Point mutations in a nanobody designed against a Fis family transcriptional regulator

The target is a Fis family transcriptional regulator from Burkholderiaceae, possibly a single domain of it: MLLPLSSAKVRALSLENHLALATVRAGGGDLDQISCLIRVVYLAYFMRNETTSGVDLGAYRDAEAVLDACLKRVEQDEPCLLLDQEQRIVERVLALHDEQLAAAPKFRYLEAWEQLQRFVASGKPSPIRALSAG

The starting nanobody is: QVQLVESGGALVQPGGSLRLSCAASGFTFSDYSIRWYRQAPGKEREWVATIISGSYLTVYEDSVKGRFTISRDDARNTVYLQMNSLKPEDTAVYYCAKRNDDSSRTKGPDSWGQGTQVTVSS

Backbone model:
Amino acid sequence: MLLPLSSAKVRALSLENHLALATVRAGGGDLDQISCLIRVVYLAYFMRNETTSGVDLGAYRDAEAVLDACLKRVEQDEPCLLLDQEQRIVERVLALHDEQLAAAPKFRYLEAWEQLQRFVASGKPSPIRALSAG
Amino acid sequence: QVQLVESGGALVQPGGSLRLSCAASGFTFSDYSIRWYRQAPGKEREWVATIISGSYLTVYEDSVKGRFTISRDDARNTVYLQMNSLKPEDTAVYYCAKRNDDSSRTKGPDSWGQGTQVTVSS
């Protein structure tokens, strides 16, 4: 049995992630805050099999789309203001990730970071599987 | 003194590929996000892609997503734009730009290169 992340570490990561979303919601989102949230979405996607609630690929795609649109608006000198529905889409993934952090062995979290690094090196536009031919 | 020098622009056939380079000096390169812009004749300069400092994440304008890849080599103070599946509408002068970090969350690039010409002939 491999050890999980400590409760203190899980709380610290969760607080950091939820504070980033709150900042973006308040209209204070910059490249750093939005990229933090996209990283969380991708880590959650890589850890999707660590909980039963995390298997819906639509949750990750929807959150990615919301945050990518925010990045584009920021790059075009427009504010990123999330609608209530958009905030709920991102919050759902943060909540899924909170469950993953609490449930998964530490080595699975480290593996998710390795997968993120591999994705960044690949040059692909998204790590999330294009679903759904069916 | 901030300097950005683009290179690698060429004439290519539609469907071809090019790799642009942007050599940077005069600032702590690893601290800054770097952007590519392009300007076609008679048009305003438009944003193409950004690579975000520290996180390695990238963001692309819709018409180039999936075809262009921005990357950086912090050891060489260089940003690259790999352009695949080139189309005549990609014809433009391409510029790299440094985001102004002194403005702290202020958007928009504050330093530009001289540009490199990319021509996709049909």

All structures and binding effects described here are inferred by computation, and none is measured.

The first variant carries Ile52→Pro in CDR2 of the nanobody (numbering is sequential along each chain). The starting design, the initial incumbent, cannot be placed reliably on the target, so Ile52 has no assignable partners. The variant scores below it and is set aside. Its placement is also uncertain, leaving no contacts to explain the result.

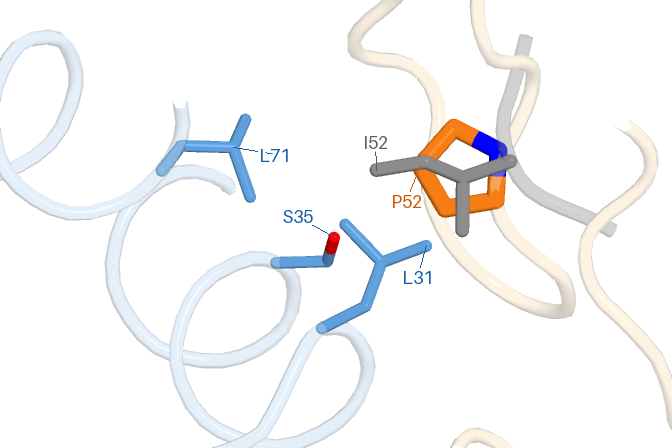
Ile52→Pro is shown with target Leu31, Ser35 and Leu71, with the old side chain gray, the new one orange and the target's residues blue. Each close-up shows one of several predicted models, with close polar atoms joined by dashes; the text goes by what most predictions agree on, which may be fewer bonds.

Arg35→Leu replaces a charged CDR1 residue, whose partners are likewise unknown, with a hydrophobic one. The calculation disfavors the mutation. No dependable binding mode emerges, so the loss cannot be traced to a particular interaction.

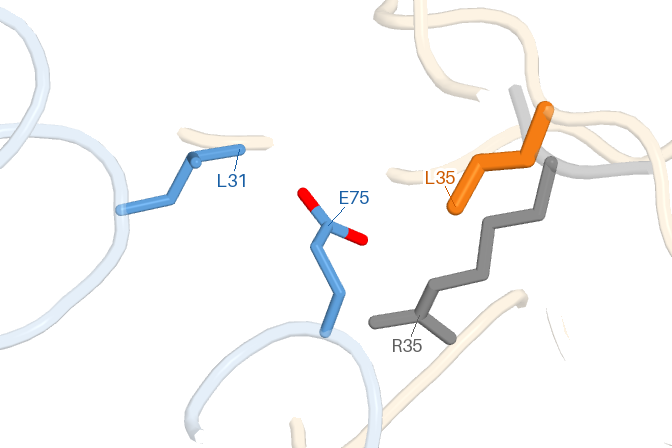
Arg35→Leu is shown with target Leu31 and Glu75.

Val59→Ala shortens a CDR2 side chain that has no defined contacts in the incumbent. This variant comes out behind in the prediction. Alanine offers less nonpolar surface, but the complex is too uncertain to establish that as the cause.

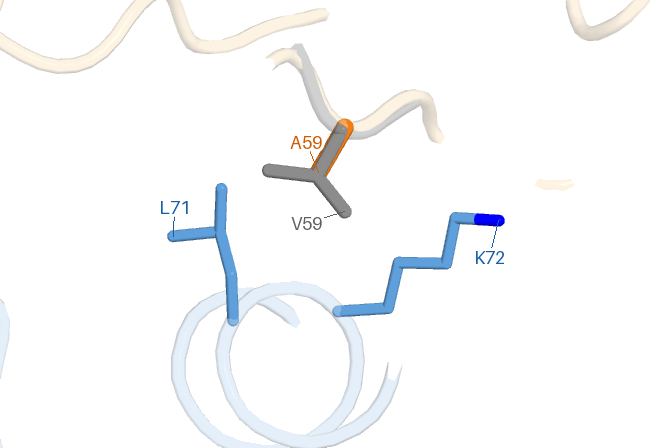
Val59→Ala is shown with target Leu71 and Lys72, with the old binder laid onto the new pose.

Arg35→Lys keeps the positive charge at position 35, where the arginine's partners remain undefined. The mutation is computed to be unfavorable, and the starting design stays in place. The model again settles on no clear orientation, although the result hints that charge alone does not substitute for arginine.

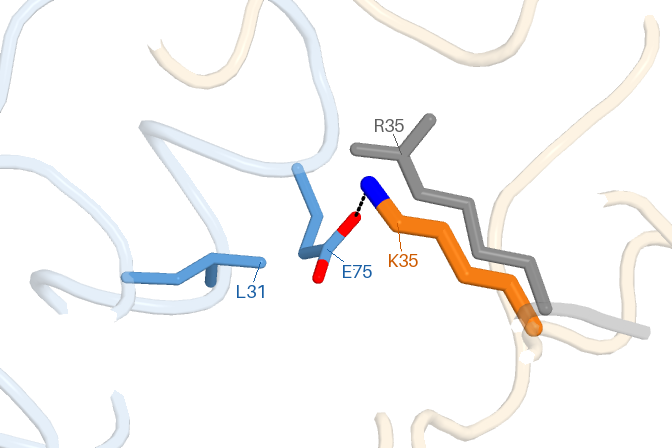
Arg35→Lys is shown with target Leu31 and Glu75.

Leu57→Phe puts an aromatic ring in CDR2, in place of a leucine with no assignable contacts. The variant comes out far ahead in the prediction and becomes the incumbent. The nanobody now has a well-defined position, with Phe57 lying against Ser35, Ile38, Arg39, Tyr42, Leu116 and Val120 on the target's helices. The broad ring probably fills this largely nonpolar site more completely than leucine can, anchoring the rest of the interface.

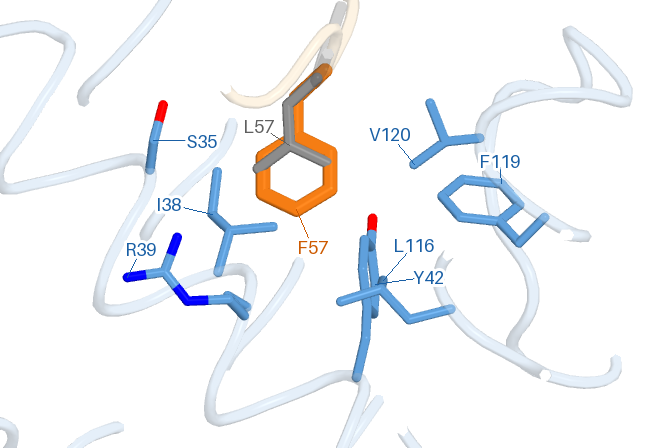
Leu57→Phe is shown with target Ser35, Ile38, Arg39, Tyr42, Leu116, Phe119 and Val120.

Thr50→Val alters a CDR2 residue that rests against target Glu75 and forms a hydrogen bond with it. The variant underperforms in silico. Valine still touches Glu75, but the hydrogen bond is gone, and binder Lys65 now lies near the like-charged target Lys72. Because threonine and valine are nearly identical in shape, the missing hydroxyl is the likely cause, perhaps compounded by repulsion between the lysines.

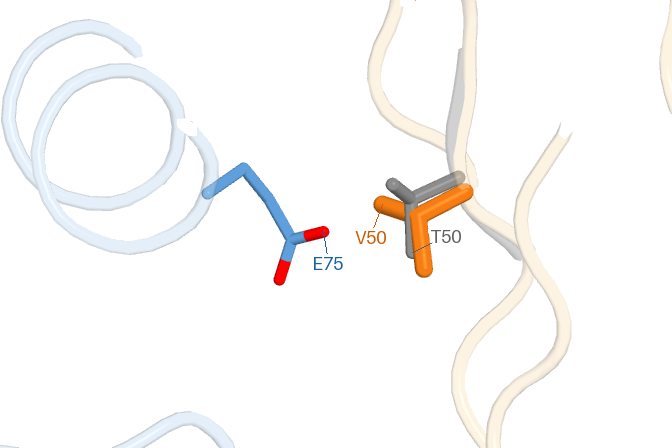
Thr50→Val is shown with target Glu75.

Val59→His replaces the CDR2 valine, which in the incumbent sits against target Leu71 and Lys72. The calculation strongly disfavors it. The nanobody no longer has a reliable placement, possibly because a larger, polar ring fits poorly against the leucine and the aliphatic stem of the lysine. Together with the earlier alanine result, this suggests a preference for a nonpolar side chain of about valine's size.

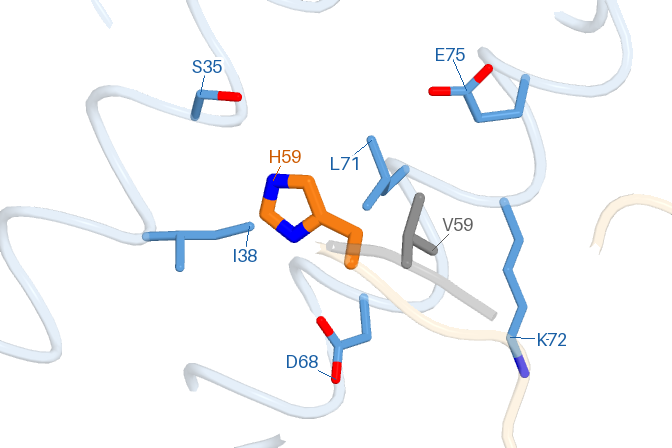
Val59→His is shown with target Ser35, Ile38, Asp68, Leu71, Lys72 and Glu75.

Ile34→Met changes a CDR1 residue that makes no persistent contact with the target. The variant scores above the incumbent, and Met34 is carried forward with Phe57. Methionine makes no persistent contact either, so the interface does not explain the gain. This position usually faces the core of an antibody domain, where a flexible, unbranched side chain might support the loop better.

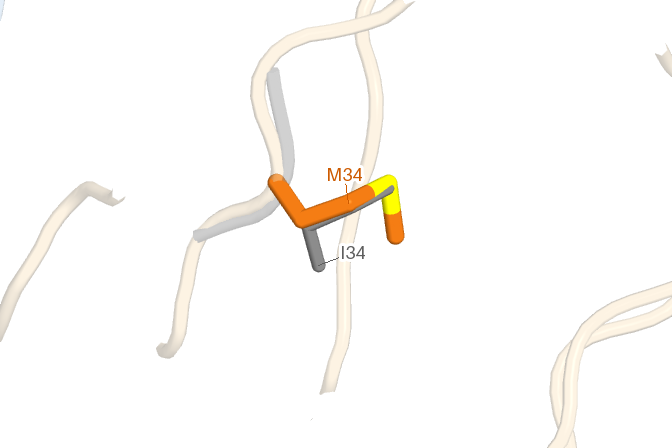
Ile34→Met is shown, with no target residue close enough to be drawn.

Ser33→Thr adds a methyl group to a CDR1 residue that only grazes target Leu31. The mutation is computed to be unfavorable. Threonine touches Leu31 just as lightly, while binder Arg99 comes to rest on that leucine and the backbone of binder Gly108 loses a hydrogen bond to target Asp77. The cost may therefore arise indirectly, through a rearrangement of CDR3.

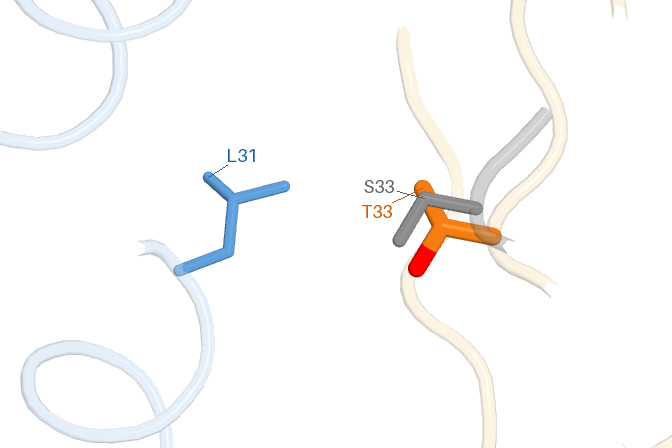
Ser33→Thr is shown with target Leu31.

Asn100→Asp introduces a negative charge at a CDR3 position with no consistent target partner. The calculation favors this variant, which becomes the incumbent and retains Met34 and Phe57. Asp100 also lacks a consistent partner, so direct contacts do not account for the improvement. An effect on the loop's conformation or charge balance is conceivable.

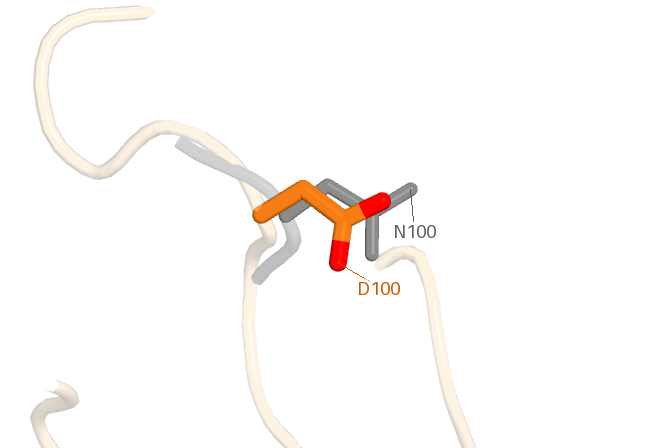
Asn100→Asp is shown, with no target residue near enough to appear.

Thr50→His places an imidazole ring where the threonine touches and hydrogen-bonds to target Glu75. The variant scores far below the incumbent. The nanobody shifts, so that His50 meets target Leu31 and hydrogen-bonds to target Asp32. Binder Ser33 also bonds to Asp32, and binder Arg35 and Trp47 move against Leu31. Meanwhile, Arg35 loses its salt bridge to target Glu75, and Trp47 leaves target Lys72 and Gln76. Histidine appears too bulky for the original arrangement, and the new contacts seem a poor exchange for the old.

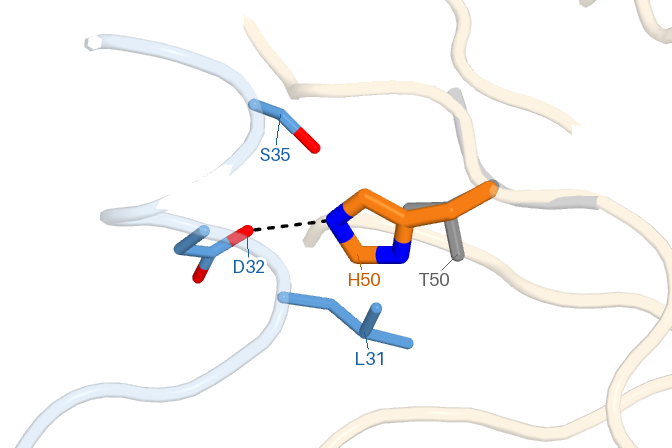
Thr50→His is shown with target Leu31, Asp32 and Ser35, with the old binder laid onto the new pose.

Arg35→Pro removes the side chain that lies against target Glu75 and forms a salt bridge with it. This variant underperforms by a wide margin in silico, and its position on the target is unresolved. Proline cannot pair with the glutamate and may also distort the backbone. Leucine and lysine fell behind here too, albeit in the starting design, which suggests that arginine's reach and guanidinium group both matter.

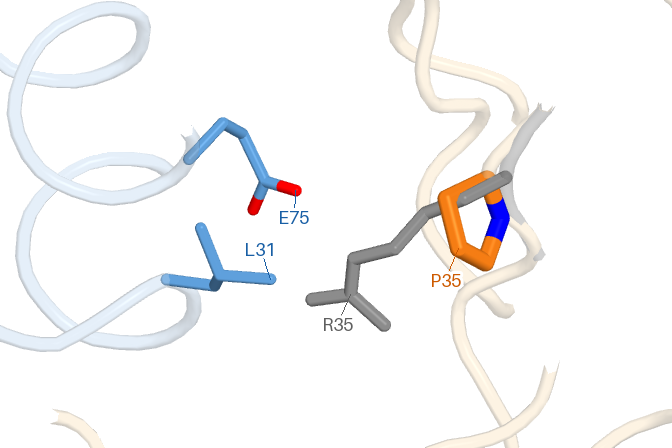
Arg35→Pro is shown with target Leu31 and Glu75, with the variant laid onto the earlier design's pose.

Ile52→Pro is next made in the present incumbent, where the isoleucine contacts target Leu31 and Leu71. It comes out far behind in the prediction. Proline only brushes target Leu31 and Ser35. Binder Tyr56 gains contacts with target Trp113, Leu116 and Gln117, but binder Trp47, Phe57 and Val59 lose theirs with target Gln76, Phe119 and Lys72, respectively. Isoleucine probably provides a hydrophobic bridge between the leucines, which the short, rigid proline cannot maintain.

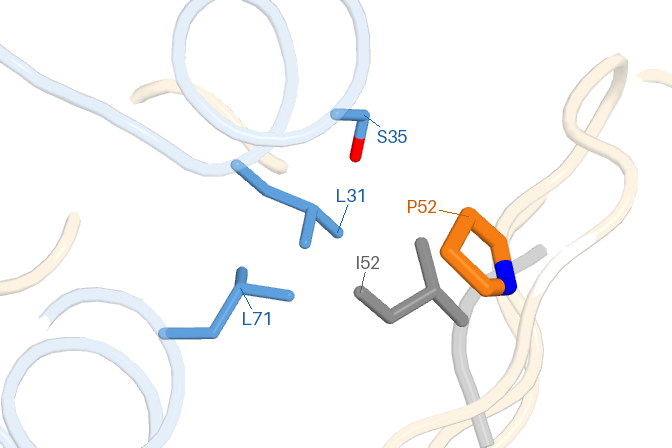
Ile52→Pro is shown with target Leu31, Ser35 and Leu71.

Phe57→Leu restores the starting residue at a site where the ring now contacts target Ser35, Ile38, Arg39, Tyr42, Leu116 and Phe119. The reversion is disfavored by the calculation. Leucine keeps only Ser35, Ile38 and Tyr42, although binder Ile52 picks up target Ser35 and binder Ser55 picks up target Arg39. This supports the inference that the ring is valuable for reaching across to Leu116 and its neighbors. Unlike the starting design, this variant has a defined placement, suggesting that Met34 and Asp100 together help to sustain it.

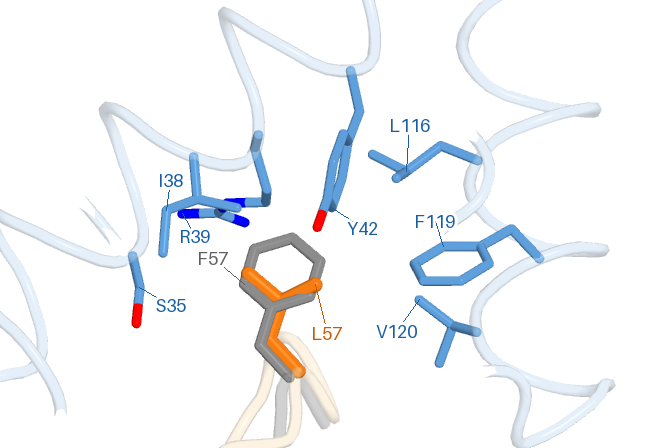
Phe57→Leu is shown with target Ser35, Ile38, Arg39, Tyr42, Leu116, Phe119 and Val120.

Arg99→His changes a CDR3 residue that forms a salt bridge with Asp77, in a loop of the target. The mutation is computed to be highly unfavorable, and no trustworthy complex results. Histidine is shorter and mostly uncharged at neutral pH, so it probably cannot preserve the ion pair.

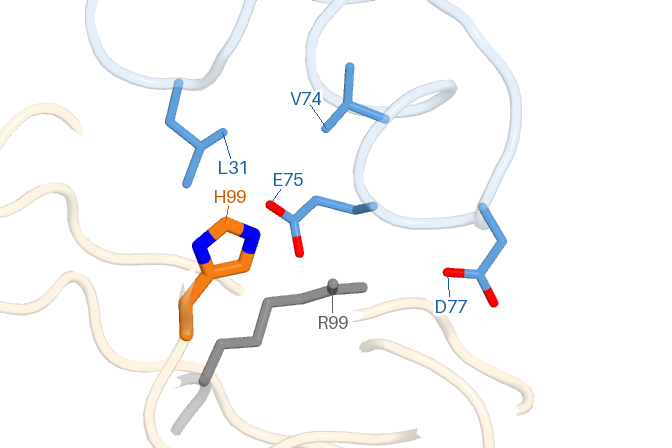
Arg99→His is shown with target Leu31, Val74, Glu75 and Asp77.

The best design overall carries Ile34→Met/Leu57→Phe/Asn100→Asp. It scores far above the starting design, and its interface is predicted with confidence. Its sequence is: QVQLVESGGALVQPGGSLRLSCAASGFTFSDYSMRWYRQAPGKEREWVATIISGSYFTVYEDSVKGRFTISRDDARNTVYLQMNSLKPEDTAVYYCAKRDDDSSRTKGPDSWGQGTQVTVSS

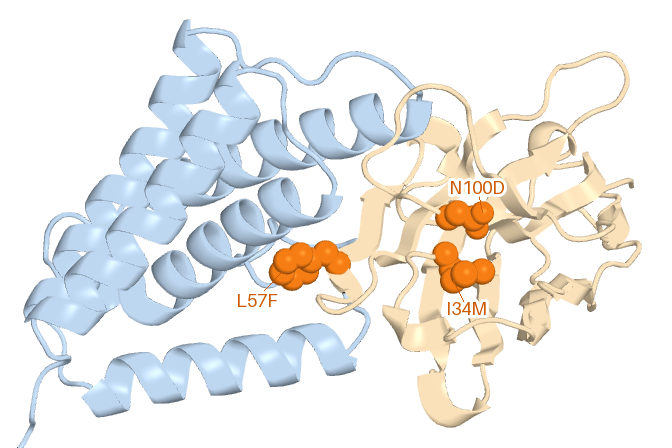
The whole final complex is shown with the target pale blue, the binder pale orange and the side chains of Ile34→Met/Leu57→Phe/Asn100→Asp as orange spheres.

Against this target, the predictions favor a hydrophobic CDR2 surface supported by complementary charges. Binder position 57 is best served by an aromatic ring spanning the helical site around target Ile38, Tyr42, Leu116 and Phe119. Positions 52 and 59 favor branched aliphatic side chains, with isoleucine against target Leu31 and Leu71 and valine against target Leu71 and Lys72. Target Glu75 is best met by an arginine at binder position 35 and a small hydrogen-bond donor, threonine, at 50, while target Asp77 calls for an arginine at 99. Methionine at 34 and aspartate at 100 are preferred for reasons the contacts do not reveal.

Other binder residues take part in the modelled interface but are untested by mutation. In the framework, Trp47 lies against target Lys72, Glu75 and Gln76, and Asp62 and Lys65 pair with target Lys72 and Asp68, respectively. In the loops, Tyr56 touches target Val120 and Asp102 touches target Leu31. The calculations argue against proline at binder positions 35 and 52, and against histidine at 50, 59 and 99. They also disfavor leucine at 35 or 57, and even such conservative substitutions as threonine at 33, lysine at 35, valine at 50 and alanine at 59.